Student: A tryptophan on a helix of the HTH-type transcriptional regulator mtrR, from Actinomycetes, stands out at the site where this nanobody is modelled.

The target sequence is: MTIAHVMSACDMTTITGMVRWEPGAGGRLREAALELYVERGYEQTTVAEIAQRAGVTARTFFRHFADKREVLFAGSQELQDGLAQAVRAAPPATGALGAVEAALEVAAEWLGRDHPHSRQRQSVVEANPELRERELIKMARIGAALAEGLRRRGVPDPEATLAAEVGIVTLRVAFGQWVSRPEPSDLGALMRETLSALRAVTAR

The starting nanobody is: QVQLVESGGGLVQVGGSLRLSCVVSGSVTSLIILGWYRQAPGKRREMVADIFPGGWAFYAGSVKGRFTISRDNAKKTSYLQMNNVKPEDTGVYYCRLLDAERYWGQGTQVTVSS

This is the structural model for those sequences.
């Protein structure tokens, strides 16, 4: 779903608010790509244009990203690794869903940093089938990593797979609600509320 | 049993540099997100920088280009290199760890004098 105030509100908010980005060419490339995708559309934007806007060469672009699609998924491997690590690091007495909850806290810290940016990114992803497909693949990889982490804690299948899928559904639903809101809210709280609601569905 | 001990705070002149360290000890099994927050007099505690296990870092806009966060997983330590400090950087700097739970250090004072 496209956010009605993305272009106008982002311009005004960016001028007056805190802007968080990673330093260096990678950060400039990500910012330039998203700006151009919003301005001209994803399909219409070339790697050469992204590189030029970011003040770097196309060679520098390919050092950071395999293609223009991957720019919107920067850091996805690091997020996946952090979530798996959070599952493994949960206290030994923690059940499968408790370990998943620990991973969701890490996801909230990663994803919940810049609500206007996330709304803008999500609008681009939702409008472009290729990007939607890539997001689904990234989510599936996260789910597999969570399940593997749970197995390494001694959770047997199918429980490990089911708990991981609960985590993925919780993340997807909470994040979707978070970006649909016009004002920033606490993504971590939404994740906890969503997981609690899921537990209530299964209660006697 | 988890303790975060900050060091390296103190007085620094405008335009100068300071390096903060935070050593994590105790029964943590992983160091997922290490970070630094600060609280200036009369203001809310705010995020300064966070660093993830793979080295991916986030910064507040007010410090980008001047501060650098790093981590040494073998030493269970995070560092905040503060360069070209400004009067508005004055405050108590708190080390933060997100693991299974959130942990905070006691804070270390940084004072920027003109």
């Amino acid at each position: 779903m496209t956010i009605a105030h993305v272009m106008s509100a982002c311009d005004m908010t960016t001028i007056t608010g805190m802007v968080r980005w990673e330093p260096g060419a990678g950060g400039r490339l990500r910012e330039a790509a998203l700006e151009l995708y919003v301005e001209r559309g994803y399909e219409q934007t070339t790697v050469a244009e992204i590189a030029q806007r970011a003040g770097v060469t196309a060679r520098t672009f390919f050092r950071h990203f395999a293609d223009k699609r991957e720019v919107l998924f920067a850091g996805s491997q690091e997020l996946q690794d952090g979530l798996a690590q959070a599952v493994r690091a949960a206290p030994p007495a923690t059940g499968a869903l408790g370990a998943v909850e620990a991973a969701l806290e890490v996801a909230a810290e990663w994803l919940g940093r810049d609500h206007p940016h996330s709304r803008q990114r999500q609008s681009v992803v939702e409008a472009n089938p290729e990007l939607r497909e890539r997001e689904l693949i990234k989510m599936a990889r996260i789910g597999a990593a969570l399940a593997e982490g749970l197995r390494r804690r001694g959770v047997p299948d199918p429980e490990a797979t089911l708990a991981a899928e609960v985590g993925i559904v919780t993340l997807r639903v909470a994040f979707g609600q978070w970006v649909s809101r016009p004002e920033p809210s606490d993504l971590g709280a939404l994740m906890r509320e969503t997981l609690s609601a899921l537990r209530a569905v299964t209660a006697r | 049993q988890v303790q975060l001990v900050e060091s390296g705070g103190g007085l620094v002149q405008v335009g100068g540099s300071l390096r903060l360290s935070c050593v994590v000890s105790g029964s943590v099994t992983s160091l997922i997100i290490l970070g630094w927050y600060r609280q200036a007099p009369g203001k809310r505690r705010e995020m300064v920088a966070d660093i993830f296990p793979g080295g991916w870092a986030f910064y507040a806009g007010s410090v980008k280009g001047r501060f650098t966060i790093s981590r040494d997983n073998a030493k269970k330590t995070s560092y905040l290199q503060m360069n070209n400090v400004k009067p508005e950087d004055t405050g108590v700097y708190y080390c933060r760890l997100l693991d299974a739970e959130r942990y905070w250090g006691q804070g270390t004072q940084v004072t920027v004098s003109s």

How should I read the effects of substitutions?

Tutor: All structures and binding effects here come from computational prediction, with no laboratory measurement behind them. That tryptophan is target W110. Each mutant is compared with the working design, the best so far. Numbering runs sequentially along each chain, and residues are the binder's unless marked as the target's.

Student: F52 in CDR2 rests against target W110. Is F52R likely to reinforce the interaction?

Tutor: No, it likely undermines it. No reliable pose emerges, perhaps because a flexible, charged arginine replaces the ring contact poorly.

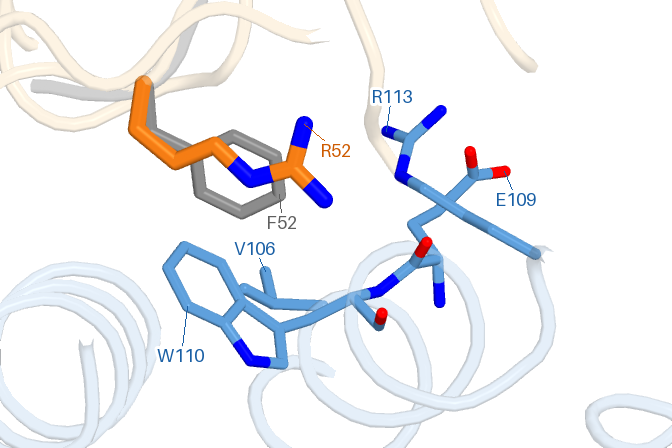
F52R overlaid on the earlier pose near target V106, E109, W110 and R113, with the old side chain gray, the new one orange and target residues blue. These views use one predicted model apiece and draw its polar contacts as dashes; some don't hold up in repeat predictions, and the text doesn't count them.

Student: Is F52Y, at that same contact, an improvement or a regression?

Tutor: A predicted regression, again without a dependable pose. Tyrosine adds only a hydroxyl, so this spot may tolerate little extra bulk or polarity.

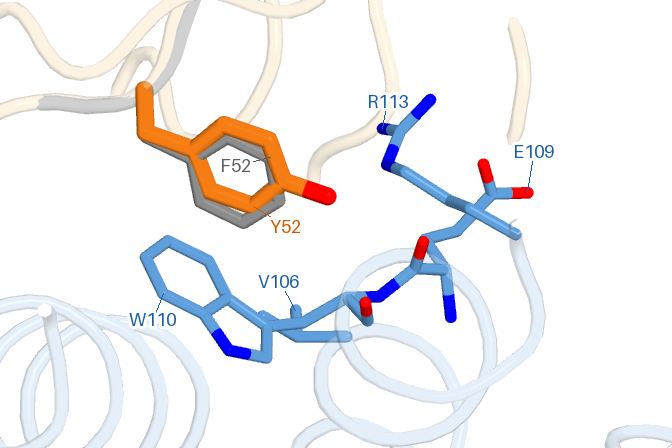
F52Y overlaid on the earlier pose near target V106, E109, W110 and R113.

Student: W56 in CDR2 lies against target R30, A74, G75, E78 and W110, while R102 in CDR3 forms salt bridges with target E105 and E109. What do W56T and R102K together do?

Tutor: They weaken predicted binding. The mutant cannot be placed with confidence, and neither substitution can be blamed separately.

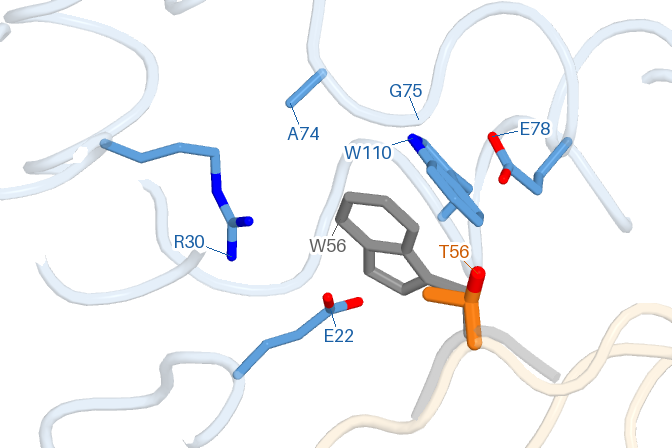
W56T overlaid on the earlier pose near target E22, R30, A74, G75, E78 and W110.

Student: L98 in CDR3 contacts target V106 and E109. Is L98T likely to hurt?

Tutor: Yes, it likely does, and the pose becomes uncertain. Threonine may be too short to reach across this part of the helix.

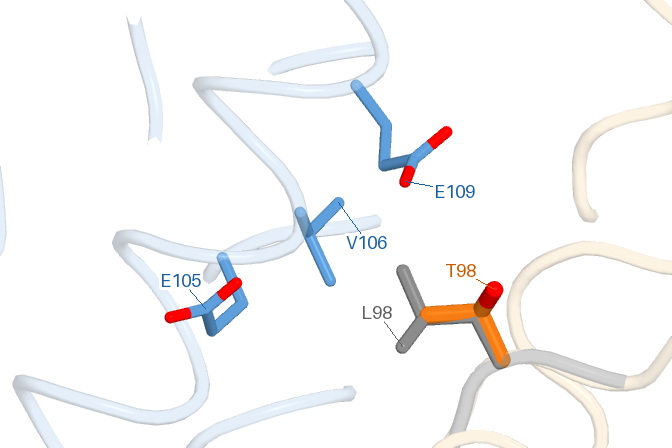
L98T overlaid on the earlier pose near target E105, V106 and E109.

Student: W56 still covers its broad patch, and R96 in CDR3 pairs with target E109 near the like-charged target R113. Are W56R and R96Y together likely to reinforce the interaction?

Tutor: No, they likely leave it as is, so neither is kept. In a shifted pose, R56 touches target W110 and forms a salt bridge with target E78, but sits near the positive target R30. Y96 hydrogen-bonds to target E109. Gains and losses may cancel.

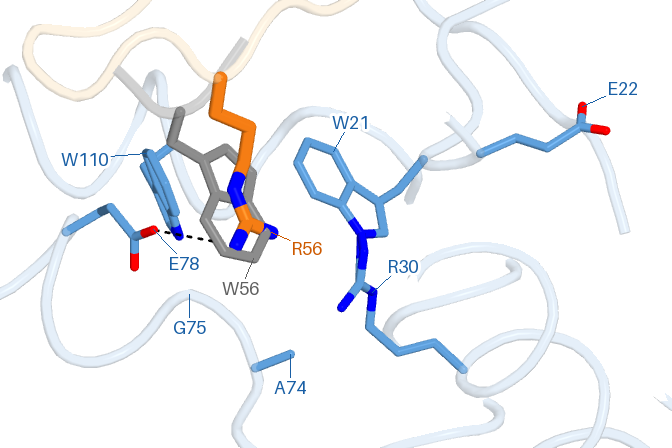
W56R near target W21, E22, R30, A74, G75, E78 and W110.

Student: P53 in CDR2 sits against target Q85. Is P53I an improvement or a regression?

Tutor: A predicted improvement, and it enters the working design. I53 only grazes target Q85, the pose moves, and framework K64 leaves target W21. These contacts don't explain the gain, though removing proline may relax the loop.

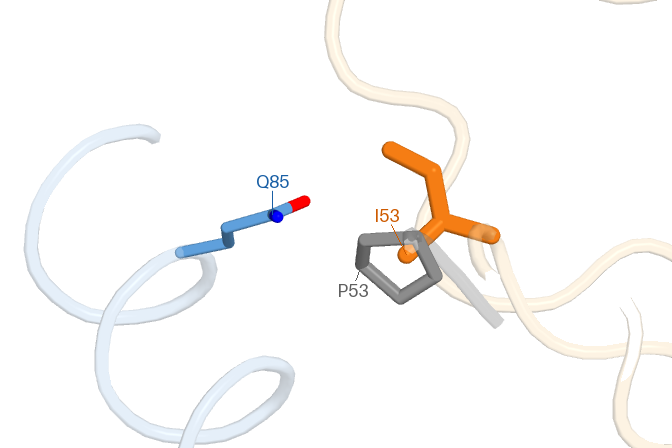
P53I beside target Q85.

Student: I32 in CDR1 contacts target Q85 and V106, and I53 brushes target Q85. What do I32F and I53M together do?

Tutor: They greatly weaken predicted binding, leaving no trustworthy pose. Crowding by the ring is plausible, but this pair alone cannot separate the two effects.

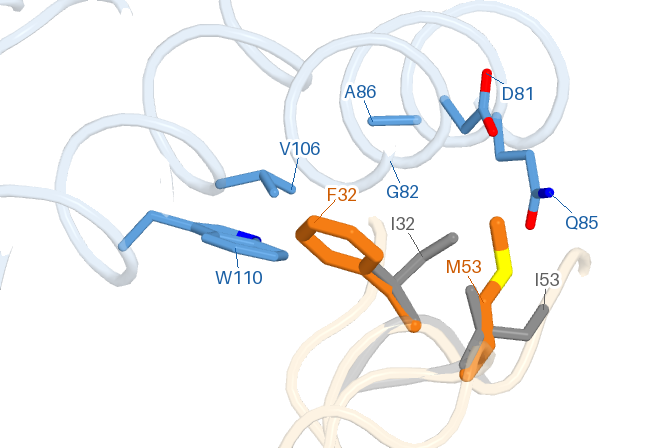
I32F and I53M overlaid on the earlier pose near target D81, G82, Q85, A86, V106 and W110.

Student: Y59 in CDR2 has no consistent target contact. Is Y59F likely to hurt?

Tutor: No, the interaction probably stays the same. The pose shifts, but F59 makes no lasting contact either, suggesting the hydroxyl matters little. Y59 stays.

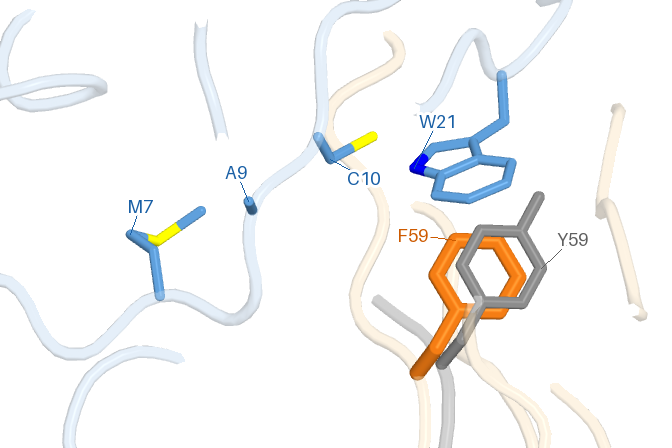
Y59F with target M7, A9, C10 and W21.

Student: F58 in CDR2 leans on target W110 and R113. Is F58Y likely to reinforce the interaction?

Tutor: No, it likely undermines it. Y58 keeps only target R113. As the binder moves, I32 gains target A86 and A100 loses target P91. Accommodating the hydroxyl may force a less favorable fit.

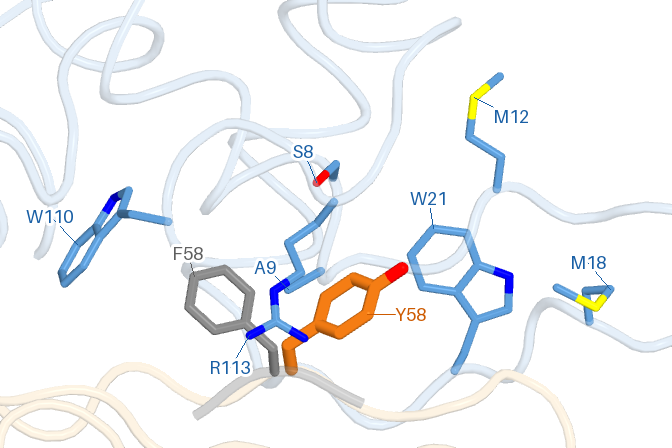
F58Y with target S8, A9, M12, M18, W21, W110 and R113.

Student: E101 in CDR3 makes no stable contact. Is E101V an improvement or a regression?

Tutor: A computed improvement, and it is carried forward. V101 has no stable contact either, but the pose adjusts: I32 reaches target A86, and A100 trades target P91 for target A89 and A90. The benefit seems indirect, perhaps from loop positioning or less negative charge near an acidic helix.

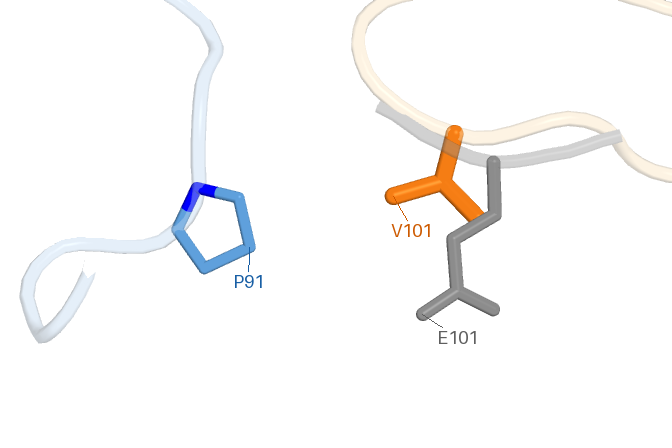
E101V with target P91.

Student: I32 now touches target Q85, A86 and V106. What does I32F alone do?

Tutor: It sharply weakens predicted binding, with no reliable pose. So I32F is damaging even without I53M, probably because the space between these helical residues fits isoleucine but cannot hold a ring.

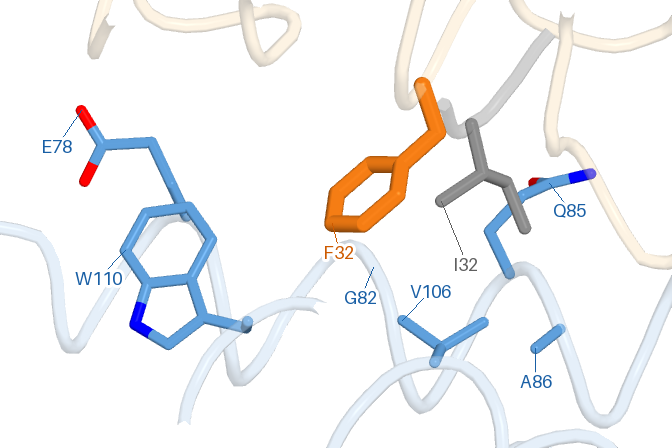
I32F with target E78, G82, Q85, A86, V106 and W110.

Student: L98 still lies against target V106 and E109. Is L98K likely to hurt?

Tutor: No, it should actually help, and it joins the working design. K98 takes over the salt bridge to target E105 from R102. I32 gains target G82, D99 meets target A89 and V101 meets target P91, while F58 leaves target W110. Lysine plausibly offers the reach and charge that threonine lacks.

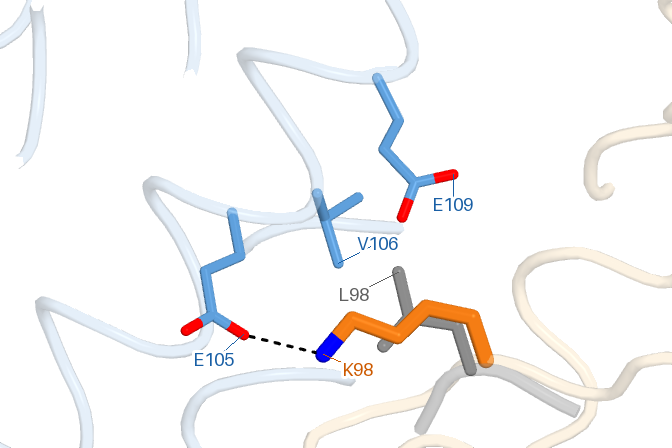
L98K near target E105, V106 and E109.

Student: G54 in CDR2 just brushes target E78. Is G54N likely to reinforce the interaction?

Tutor: No, it likely leaves it unchanged, so G54 stays. In a shifted pose, N54 meets target E78 and W110, and I32 and I53 also reach that tryptophan. However, I32 loses target Q85 and A86, and W56 loses target E78, apparently an even trade.

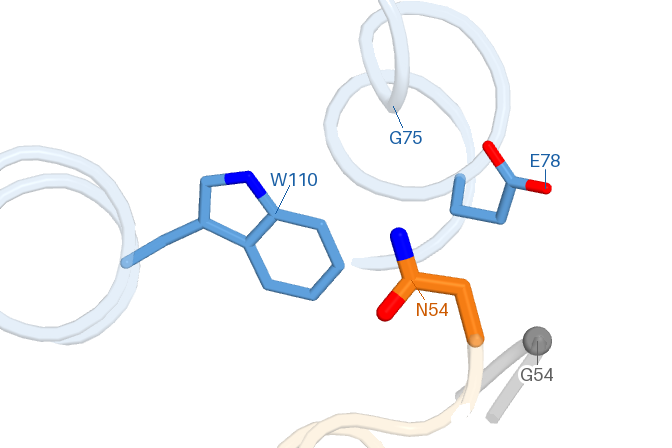
G54N near target G75, E78 and W110.

Student: V101 now touches target P91. Is V101K an improvement or a regression?

Tutor: Neither; it is predicted to perform on par, and V101 stays. K101 has no persistent contact. D99 and A100 lose target A89, while I53 gains target Q85 and F58 regains target W110. Since valine and lysine both serve, losing the glutamate may be what matters here.

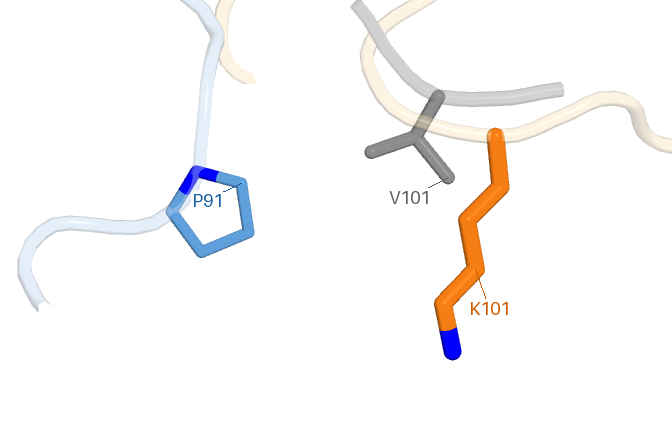
V101K with target P91.

Student: W56 spans target R30, A74, G75, E78 and W110, and D99 in CDR3 touches target A89. Are W56T and D99T together likely to hurt?

Tutor: No, they should help, and both are kept. T56 stays against target W110 and hydrogen-bonds to target E78 through side chain and backbone. With the pose shifted, G54 and G55 add backbone hydrogen bonds to that glutamate, while T99 only skims target A89 and V106. The smaller residue at 56 may let the loop close around target E78. Still, neither substitution is isolated, and W56T fares worse alongside R102K in the starting design.

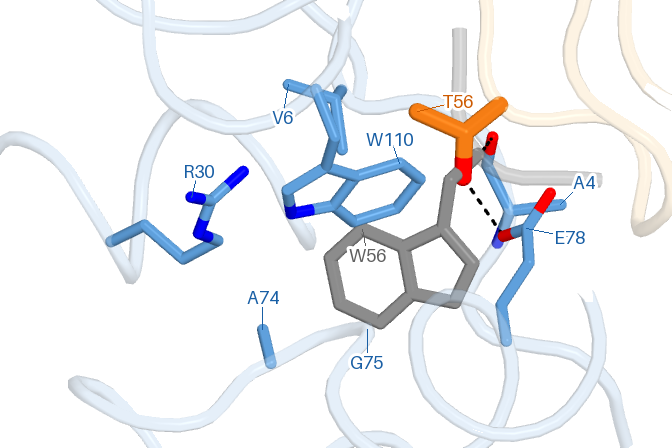
W56T with target A4, V6, R30, A74, G75, E78 and W110.

Student: Which design is best overall?

Tutor: The one carrying P53I, W56T, L98K, D99T and E101V. It is predicted to bind far better than the start, with a confidently modelled interface.

Its sequence is: QVQLVESGGGLVQVGGSLRLSCVVSGSVTSLIILGWYRQAPGKRREMVADIFIGGTAFYAGSVKGRFTISRDNAKKTSYLQMNNVKPEDTGVYYCRLKTAVRYWGQGTQVTVSS

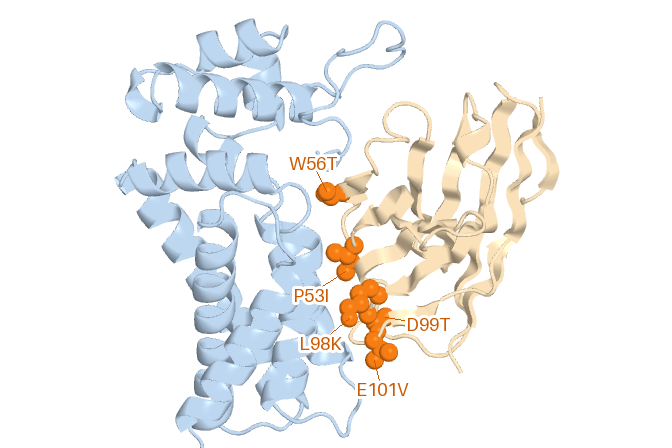
The whole final complex, with the target pale blue, the binder pale orange and side chains that differ from the start as orange spheres.

Student: What does this target want from a binder?

Tutor: The predictions favor a closely fitted nonpolar center, with I32 against target G82, Q85, A86 and V106, F52 against target W110, and I33 against target E109. Beside it, F58 rests on target R113, which forms a salt bridge with D50.

They also favor long, positive CDR3 side chains facing the acidic helix: R96 and R102 for target E109, and K98 for target E105. In the best model, G54, G55 and T56 hydrogen-bond to target E78, and the small A100 lies against target A89 and A90. Isoleucine is preferred over proline at 53, and valine or lysine over glutamate at 101.

The predictions argue against phenylalanine at 32, arginine or tyrosine at 52, tyrosine at 58 and threonine at 98. They support threonine at 56 only in the later design, together with D99T.